User: The target is a bacterial HTH cro/C1-type domain-containing protein.

Target sequence: MSELSVAIGRLIRIRRMQEKITQESLALQCGIDRSYMGRIERGEVNLTVLKLYEIANILQVNPRELLP

Starting antibody Fv, numbered sequentially along each chain: VH: EVQLVESGGGLVQPGGSLRLSCAASGFTFSSNWMNWVRQAPGKGLEWVGEIKKKARGYTTHYAESVKGRFTISRDDSKNSLYLQMNSLKTEDTAVYYCARVFIGGGDYDYPTFASPPWGQGTTVTVSS VL: DIVMTQTPLSLSVTPGQPASISCKSSQSLESEPGYDLLNWVLQKPGQSPQRLIYEASNRDSGVPDRFSGSGSGTDFTLKISRVEAEDVGVYYCMQDLGLPTFGQGTKLEIK

Predicted complex (target, then binder):
Amino acid sequence: MSELSVAIGRLIRIRRMQEKITQESLALQCGIDRSYMGRIERGEVNLTVLKLYEIANILQVNPRELLP
Amino acid sequence: EVQLVESGGGLVQPGGSLRLSCAASGFTFSSNWMNWVRQAPGKGLEWVGEIKKKARGYTTHYAESVKGRFTISRDDSKNSLYLQMNSLKTEDTAVYYCARVFIGGGDYDYPTFASPPWGQGTTVTVSS
Amino acid sequence: DIVMTQTPLSLSVTPGQPASISCKSSQSLESEPGYDLLNWVLQKPGQSPQRLIYEASNRDSGVPDRFSGSGSGTDFTLKISRVEAEDVGVYYCMQDLGLPTFGQGTKLEIK
Repeated sequence: MSELSVAIGRLIRIRRMQEKITQESLALQCGIDRSYMGRIERGEVNLTVLKLYEIANILQVNPRELLP
Repeated sequence: EVQLVESGGGLVQPGGSLRLSCAASGFTFSSNWMNWVRQAPGKGLEWVGEIKKKARGYTTHYAESVKGRFTISRDDSKNSLYLQMNSLKTEDTAVYYCARVFIGGGDYDYPTFASPPWGQGTTVTVSS
Repeated sequence: DIVMTQTPLSLSVTPGQPASISCKSSQSLESEPGYDLLNWVLQKPGQSPQRLIYEASNRDSGVPDRFSGSGSGTDFTLKISRVEAEDVGVYYCMQDLGLPTFGQGTKLEIK
């Protein structure tokens, strides 16, 4: 896994937790299962730009807040 | 650097009103939930209330001890948080701190998600 | 509301000796597997509170490694392996899984 993927995944997790959104709820809103969202948050997935924007919209943050 | 500066404390009689302000800098204020926390003389920390960000409707929640008497508001254009305190009681005597969200990582924190700083506090004294 | 209970409420420790503070929550603080949303906060005399430990066991930047946090679920511990004079103050556990709540605080003094 890349350092970038790890950084993005960590930012997604921290922002999600600050927003009081469960990993399961975020996964459901993104149309993916919870274990796949867990892999995203651990940096084990090469996330597409479209998925990143979808996550940012659900979290109600600017996508740049999910980039290092 | 992330900074939170409280102001507006003072001496007030029971039943009176006071408005506290908190000026924020060094982070994206508008994308953060904000909190008020207080500490009575010689006592522990007590959460007072929170206000959510605009995207969450600026929804507020309050500790039972202040519900109906205190109102939290914010002005994102001024990076400012407010606490309107009405019907003050002697038990409201405390140092009041503003704080942003308490969740965050240590060394990996970006400015938006940095560990929560606490302000220096402003003192409210309610006595006759 | 999640009730946080600390024991002891006061500690008097000889310099160089260990200290241990317990925090129990009225419900699990585990937001997800491996993530307990429990913070330890120190308020030194005359100062604002400062966070020492986040997510139960992670030290903030600049916190000496003599501080360690452990526990999960509802039971958490802060340990100081060798107390120094600069460690005096009041230690609070607190959680932000729900609406934020604090323990009563533990006053650490040097004897």

Model: All structures and binding effects discussed here are predictions, not measurements.

User: The first round changes VH Tyr108 to Leu. What is the predicted effect on binding?

Model: None. In CDR-H3, the tyrosine rests against target Ala7 and Arg10, while leucine meets Arg10 and Ile14. One nonpolar contact seems to replace another, and the starting design remains the parent.

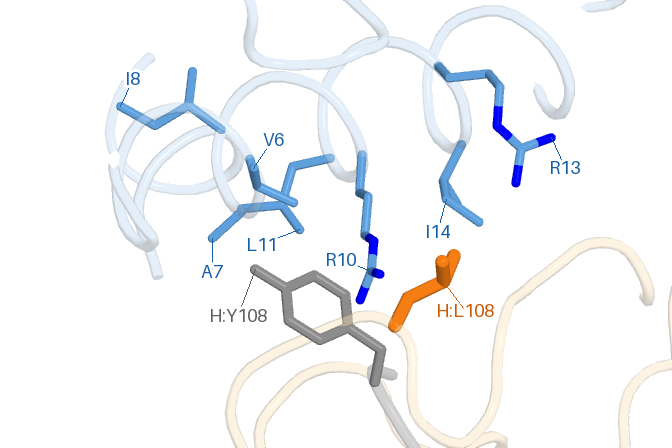
VH Tyr108 to Leu, with the old side chain gray, the new one orange, and target residues including Ala7, Arg10 and Ile14 blue. Throughout, dashed lines are the polar contacts of just the one model drawn; the discussion ignores those that don't recur across predictions.

User: With VH Val101 to Asn and VH Ile103 to Thr, is predicted binding tighter or looser than the parent's?

Model: Looser. Both original CDR-H3 residues contact target Gln18, and the isoleucine also covers Met17 and Lys20. Polar replacements may weaken that packing, but the variant cannot be placed reliably. Neither is kept.

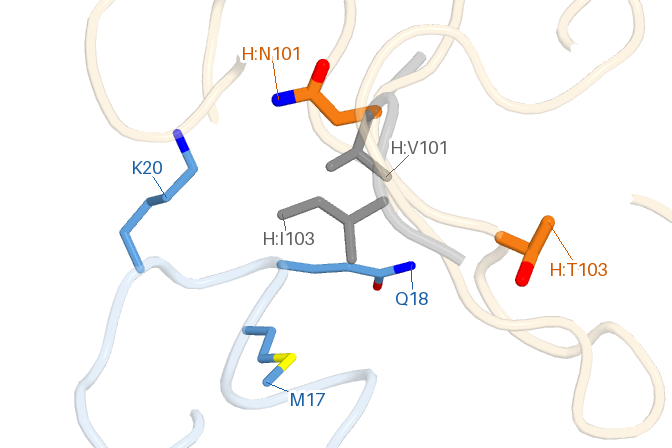
VH Val101 to Asn and Ile103 to Thr, overlaid on the parent's pose near target Met17, Gln18 and Lys20.

User: Might VH Ser31 to Ile be expected to change binding?

Model: No; it should be similar. This CDR-H1 position trades a hydrogen bond to target Glu65 for packing against Val61 and Glu65. VH Thr28 bonds to that glutamate instead, perhaps compensating, while VL Tyr35 leaves target Met17. The parent stays.

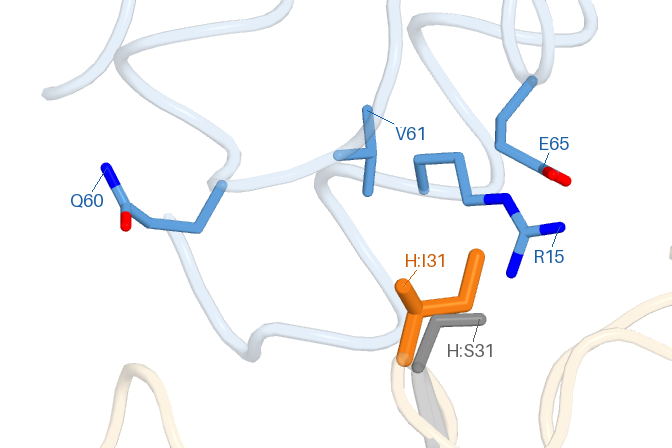
VH Ser31 to Ile beside target Val61 and Glu65.

User: Up, down or flat: where does VH Phe113 to Tyr send predicted affinity?

Model: Sharply down, so phenylalanine stays. This CDR-H3 ring only grazes target Leu11 and Arg15, and the variant has no dependable pose. Those contacts do not explain why one hydroxyl costs so much.

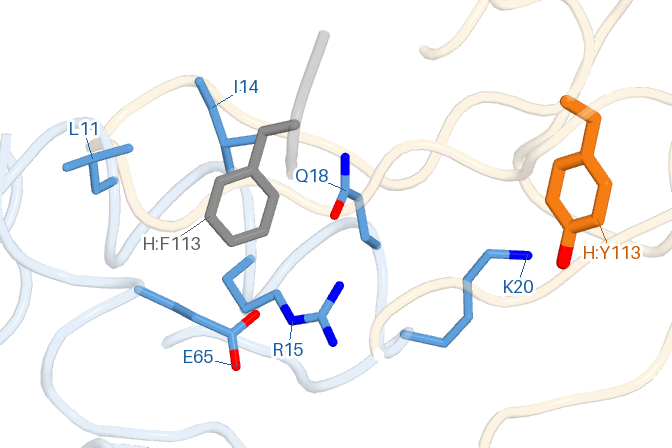
VH Phe113 to Tyr, overlaid on the parent's pose near target Leu11 and Arg15.

User: What is the predicted consequence of VH Lys53 to Arg with VL Glu32 to Asp?

Model: A large decline, and both are dropped. The CDR-H2 lysine forms a salt bridge with target Glu19 and hydrogen bonds to the Leu59 and Gln60 backbone. The CDR-L1 glutamate pairs with target Arg16 and bonds to the Gln23 backbone. Charges are preserved, so shape or reach probably matters, though the variant's placement is uncertain.

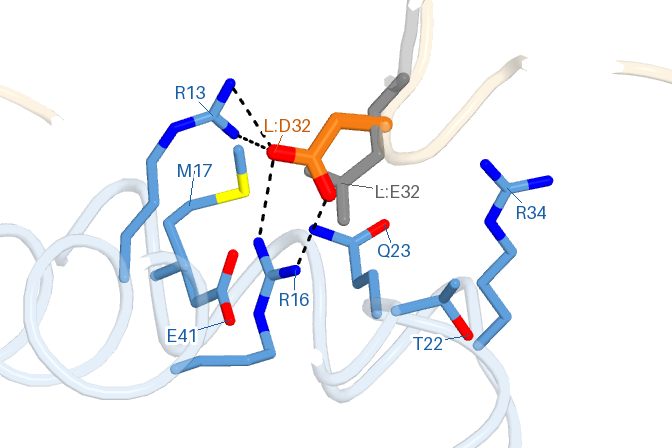
VL Glu32 to Asp near target Arg16 and Gln23.

User: Is VL Ser31 to Phe modelled as a tighter or looser binder?

Model: Tighter, and it becomes the parent. Serine in CDR-L1 hardly reaches target Met17, whereas phenylalanine spreads across Met17, Lys20, Ile21 and Thr22. That coverage apparently outweighs two losses: the backbone hydrogen bond from VH Ile103 to target Gln18, and VL Tyr35's contact with target Met17.

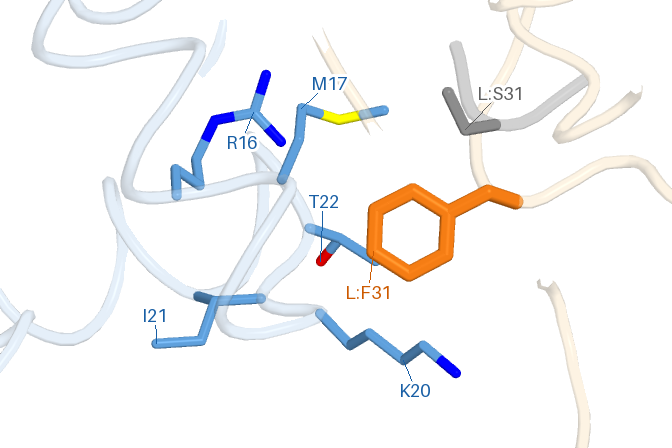
VL Ser31 to Phe beside target Met17, Lys20, Ile21 and Thr22.

User: Might VH Gly104 to Ile with VL Phe31 to Met bind differently?

Model: Yes, poorer binding is expected. Isoleucine adds CDR-H3 packing against target Ile14 and Met17, and methionine retains the ring's partners, so the contacts give no clear reason. Losing glycine's flexibility or the flat aromatic face could matter. The parent stands.

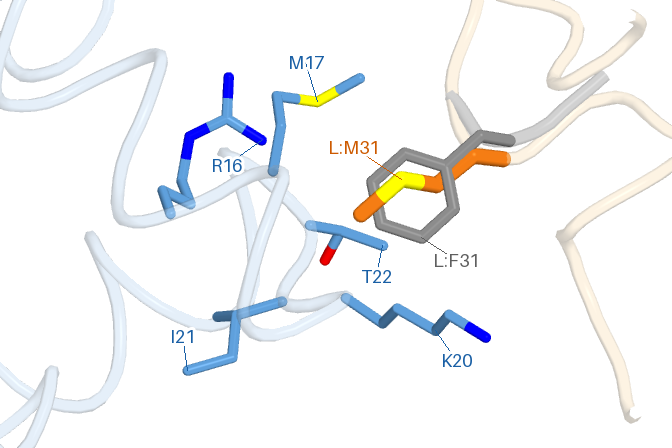
VL Phe31 to Met beside target Met17, Lys20, Ile21 and Thr22.

User: Is computed binding up, down or flat for VH Tyr108 to Trp with VL Tyr35 to Gln?

Model: Flat. In this parent, VH Tyr108 touches and hydrogen bonds to target Gln18; tryptophan lies against Arg10 instead. In CDR-L1, glutamine replaces packing against target Arg13 with a hydrogen bond to it. The exchanges appear to balance, and neither is carried forward.

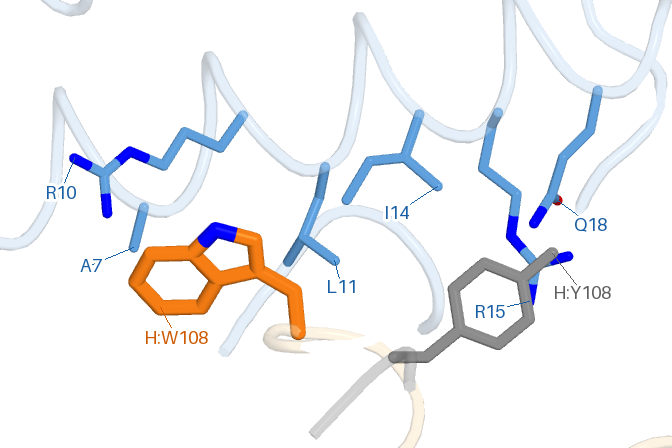
VH Tyr108 to Trp near target Arg10 and Gln18.

User: Briefly, what is predicted for VL Phe31 to Asn with VL Glu32 to Leu?

Model: A steep decline, leaving the parent in place. No trustworthy pose emerges, but asparagine lacks the ring that covers target Met17 and Ile21, and leucine's side chain can neither pair with Arg16 nor bond to Gln23. Either loss could contribute.

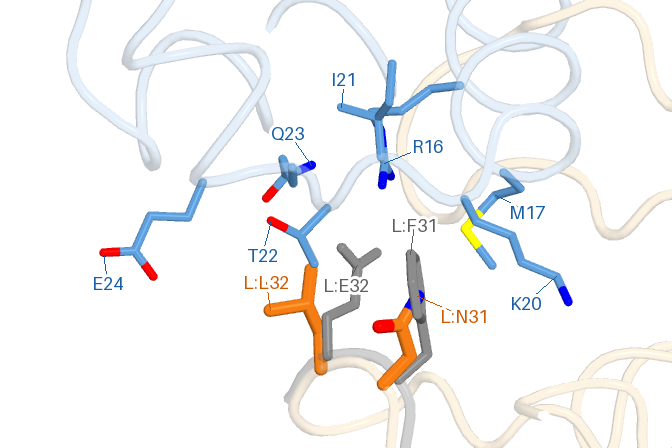
VL Phe31 to Asn and Glu32 to Leu, overlaid on the parent's pose near target Arg16, Met17, Ile21 and Gln23.

User: Should VH Asn32 to Phe with VH Ile103 to Ser bind more tightly or loosely?

Model: Much more tightly, by prediction, and both enter the parent. In CDR-H1, phenylalanine settles against target Arg15 and Gln18, which asparagine only skims. Serine gives up most of isoleucine's contact with target Met17 and Lys20, while VL Leu37 gains packing on that lysine. Added aromatic surface and relieved crowding are both plausible, but this round cannot separate them.

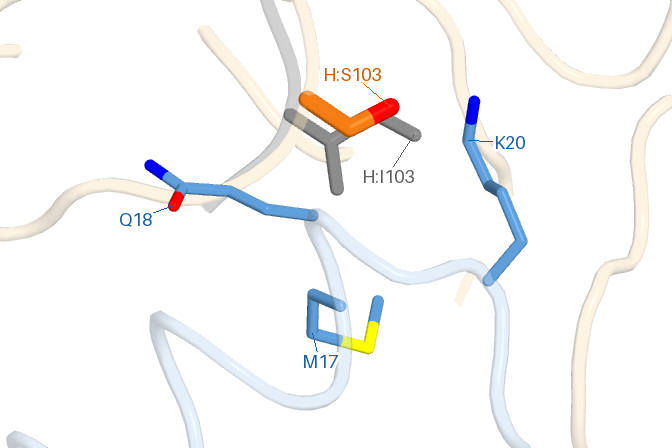
VH Ile103 to Ser near target Met17, Gln18 and Lys20.

User: Might VL Leu37 to Tyr alter binding?

Model: Yes, weaker binding is expected, so leucine stays in CDR-L1. Tyrosine keeps the contact with target Lys20 and bonds to the Met17 backbone. Despite further gains nearby, VL Asp96 loses its salt bridge to target Lys20, and VH Phe32 leaves target Gln18. The larger residue may disturb more valuable interactions than it adds.

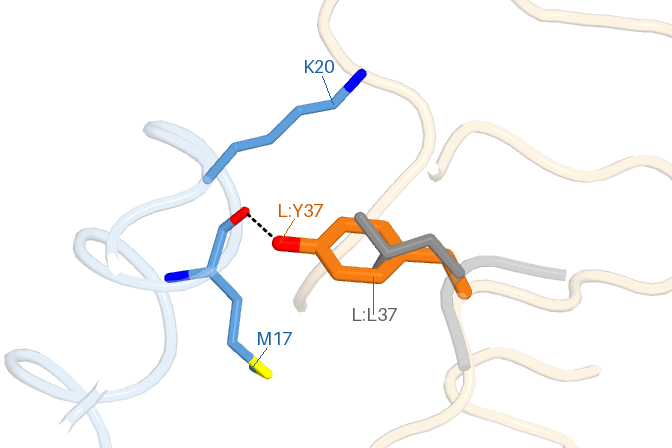
VL Leu37 to Tyr beside target Met17 and Lys20.

User: Up, down or flat: what is predicted for VH Arg56 to Glu with VH Gly104 to Ser?

Model: Down, and neither is kept. The CDR-H2 salt bridge to target Glu19 gives way to two neighbouring negative charges. Serine gains packing against target Met17, while VL Glu55 loses it. Repulsion is a likely cause, although the glycine substitution may share responsibility.

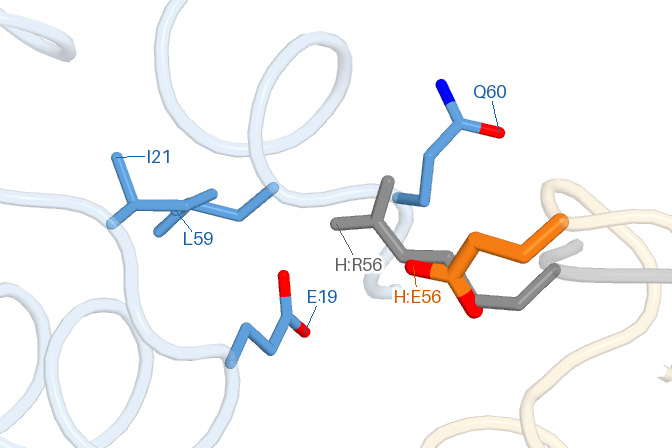
VH Arg56 to Glu near target Glu19 and Gln60.

User: What is the expected effect of VL Tyr35 to Val?

Model: Improvement, making this the new parent. Tyrosine leans on target Arg13, whereas valine just brushes Arg13 and Met17. VH Tyr108 also loses contact with target Leu11, and VL Glu55 with target Met17. These reduced contacts leave the gain unexplained.

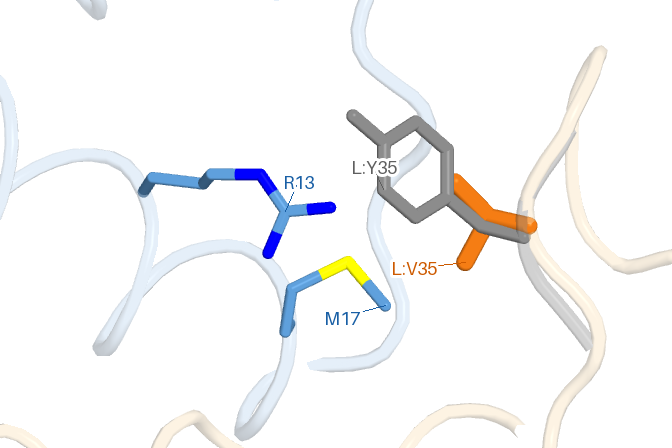
VL Tyr35 to Val near target Arg13 and Met17.

User: Is VH Ser103 to Gln a tighter or looser binder?

Model: Neither; predicted affinity is about the parent's. Serine lightly touches target Met17, Gln18 and Lys20, and the longer glutamine packs against Lys20. That extra reach seems to add little, so serine remains.

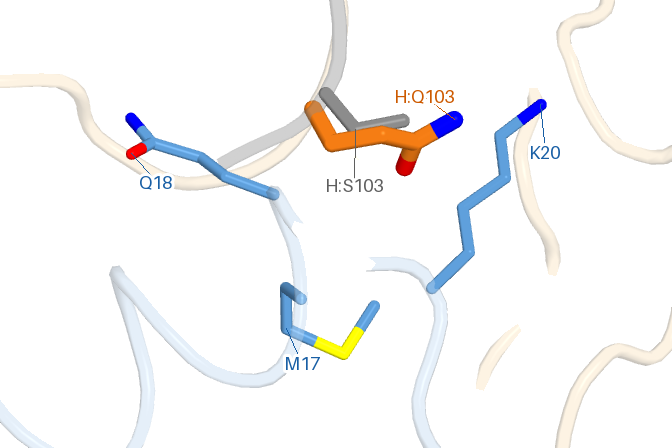
VH Ser103 to Gln near target Met17, Gln18 and Lys20.

User: Might VL Glu32 to Asp on its own be expected to shift binding?

Model: No; it should be similar, and glutamate stays. Aspartate preserves the salt bridge to target Arg16 and the Gln23 backbone bond, while packing moves from Thr22 to Gln23. This points to VH Lys53 to Arg as the trouble in the earlier pair, although the parent has since changed.

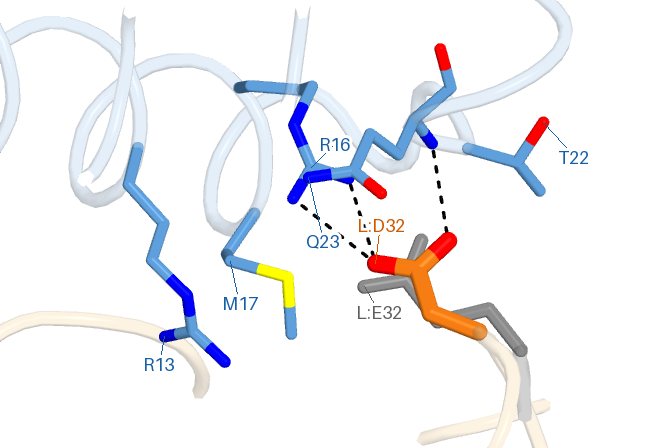
VL Glu32 to Asp beside target Arg16, Thr22 and Gln23.

User: Does VL Phe31 to Gln leave modelled binding up, down or flat?

Model: Down. Glutamine touches target Thr22 but gives up Met17, Lys20 and Ile21, and VL Leu37 also loses target Lys20. This patch appears to prefer a broad nonpolar face, so phenylalanine is retained.

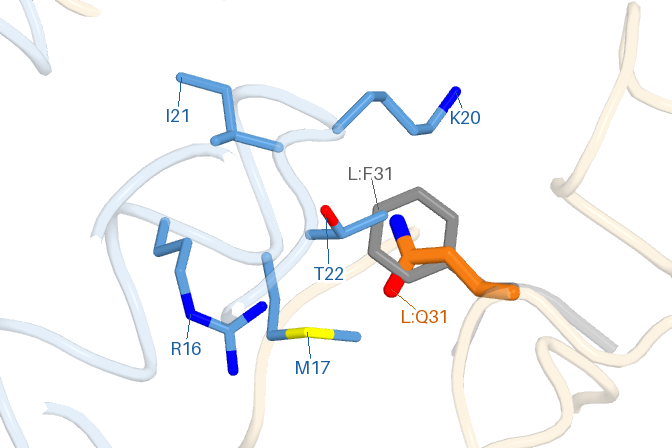
VL Phe31 to Gln beside target Met17, Lys20, Ile21 and Thr22.

User: What binding consequence is predicted for VH Tyr110 to Asp?

Model: Essentially none. The CDR-H3 tyrosine lies against target Ala7 and Pro68, while aspartate finds no lasting partner. Either that packing matters little, or its loss is offset as VH Lys53 no longer sits near the similarly charged target Arg15. The parent is unchanged.

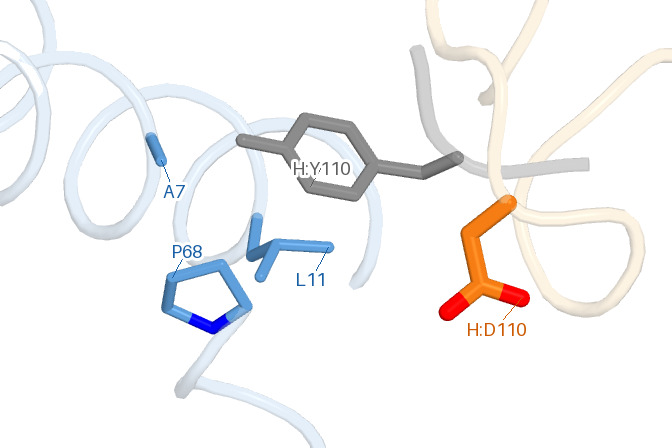
VH Tyr110 to Asp near target Ala7 and Pro68.

User: Is predicted binding tighter or looser with VL Leu37 to Trp?

Model: Looser, so leucine remains. Tryptophan adds target Met17 to the existing Lys20 contact, and VL Pro33 reaches target Arg34. These gains do not explain the decline, but together with the tyrosine result, it suggests that large rings fit poorly here.

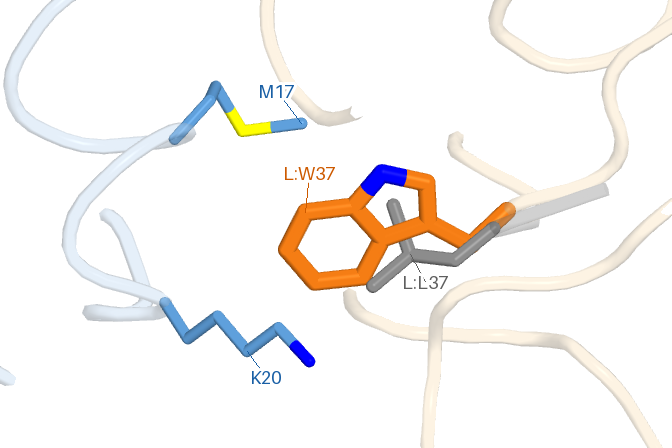
VL Leu37 to Trp beside target Met17 and Lys20.

User: Which design is best overall?

Model: The one carrying VH Asn32 to Phe, VH Ile103 to Ser, VL Ser31 to Phe and VL Tyr35 to Val. It is predicted to bind far better than the start, with a confidently modelled interface.

Its sequence: VH: EVQLVESGGGLVQPGGSLRLSCAASGFTFSSFWMNWVRQAPGKGLEWVGEIKKKARGYTTHYAESVKGRFTISRDDSKNSLYLQMNSLKTEDTAVYYCARVFSGGGDYDYPTFASPPWGQGTTVTVSS VL: DIVMTQTPLSLSVTPGQPASISCKSSQSLEFEPGVDLLNWVLQKPGQSPQRLIYEASNRDSGVPDRFSGSGSGTDFTLKISRVEAEDVGVYYCMQDLGLPTFGQGTKLEIK

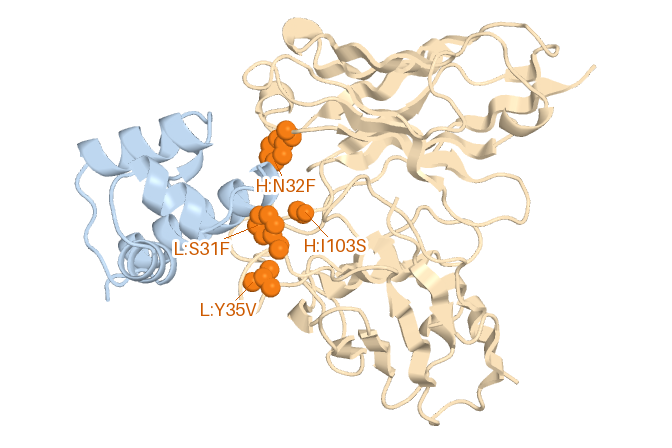
The final complex, with the target pale blue, the binder pale orange, and side chains that differ from the start as orange spheres.

User: What does this target want from a binder?

Model: The predictions favor aromatic packing and matched charges around target Arg15 through Gln23. VL Phe31 has the clearest support, covering target Met17, Lys20, Ile21 and Thr22. VH Phe32 meets target Arg15 and Gln18, though its benefit is seen only together with VH Ser103. VH Trp33 and Val101 add packing nearby, and VH Phe113 lies against target Leu11 and Ile14.

The favored charges are VH Lys53 and Arg56 facing target Glu19, either acidic residue at VL 32 facing target Arg16, and VL Asp96 facing target Lys20. The final model also pairs VL Glu55 with target Arg13, and VH Asp107 and Asp109 with target Arg10, though no round varies them.

Modest aliphatic side chains fare best at VL 35 and 37, while VH 31, 108 and 110 tolerate the substitutions tried. The predictions argue against tyrosine at VH 113, large rings at VL 37 and polar residues at VL 31. Less directly, paired substitutions caution against replacing VH Lys53, Arg56, Val101 or Gly104. Extra contacts alone do not ensure tighter predicted binding.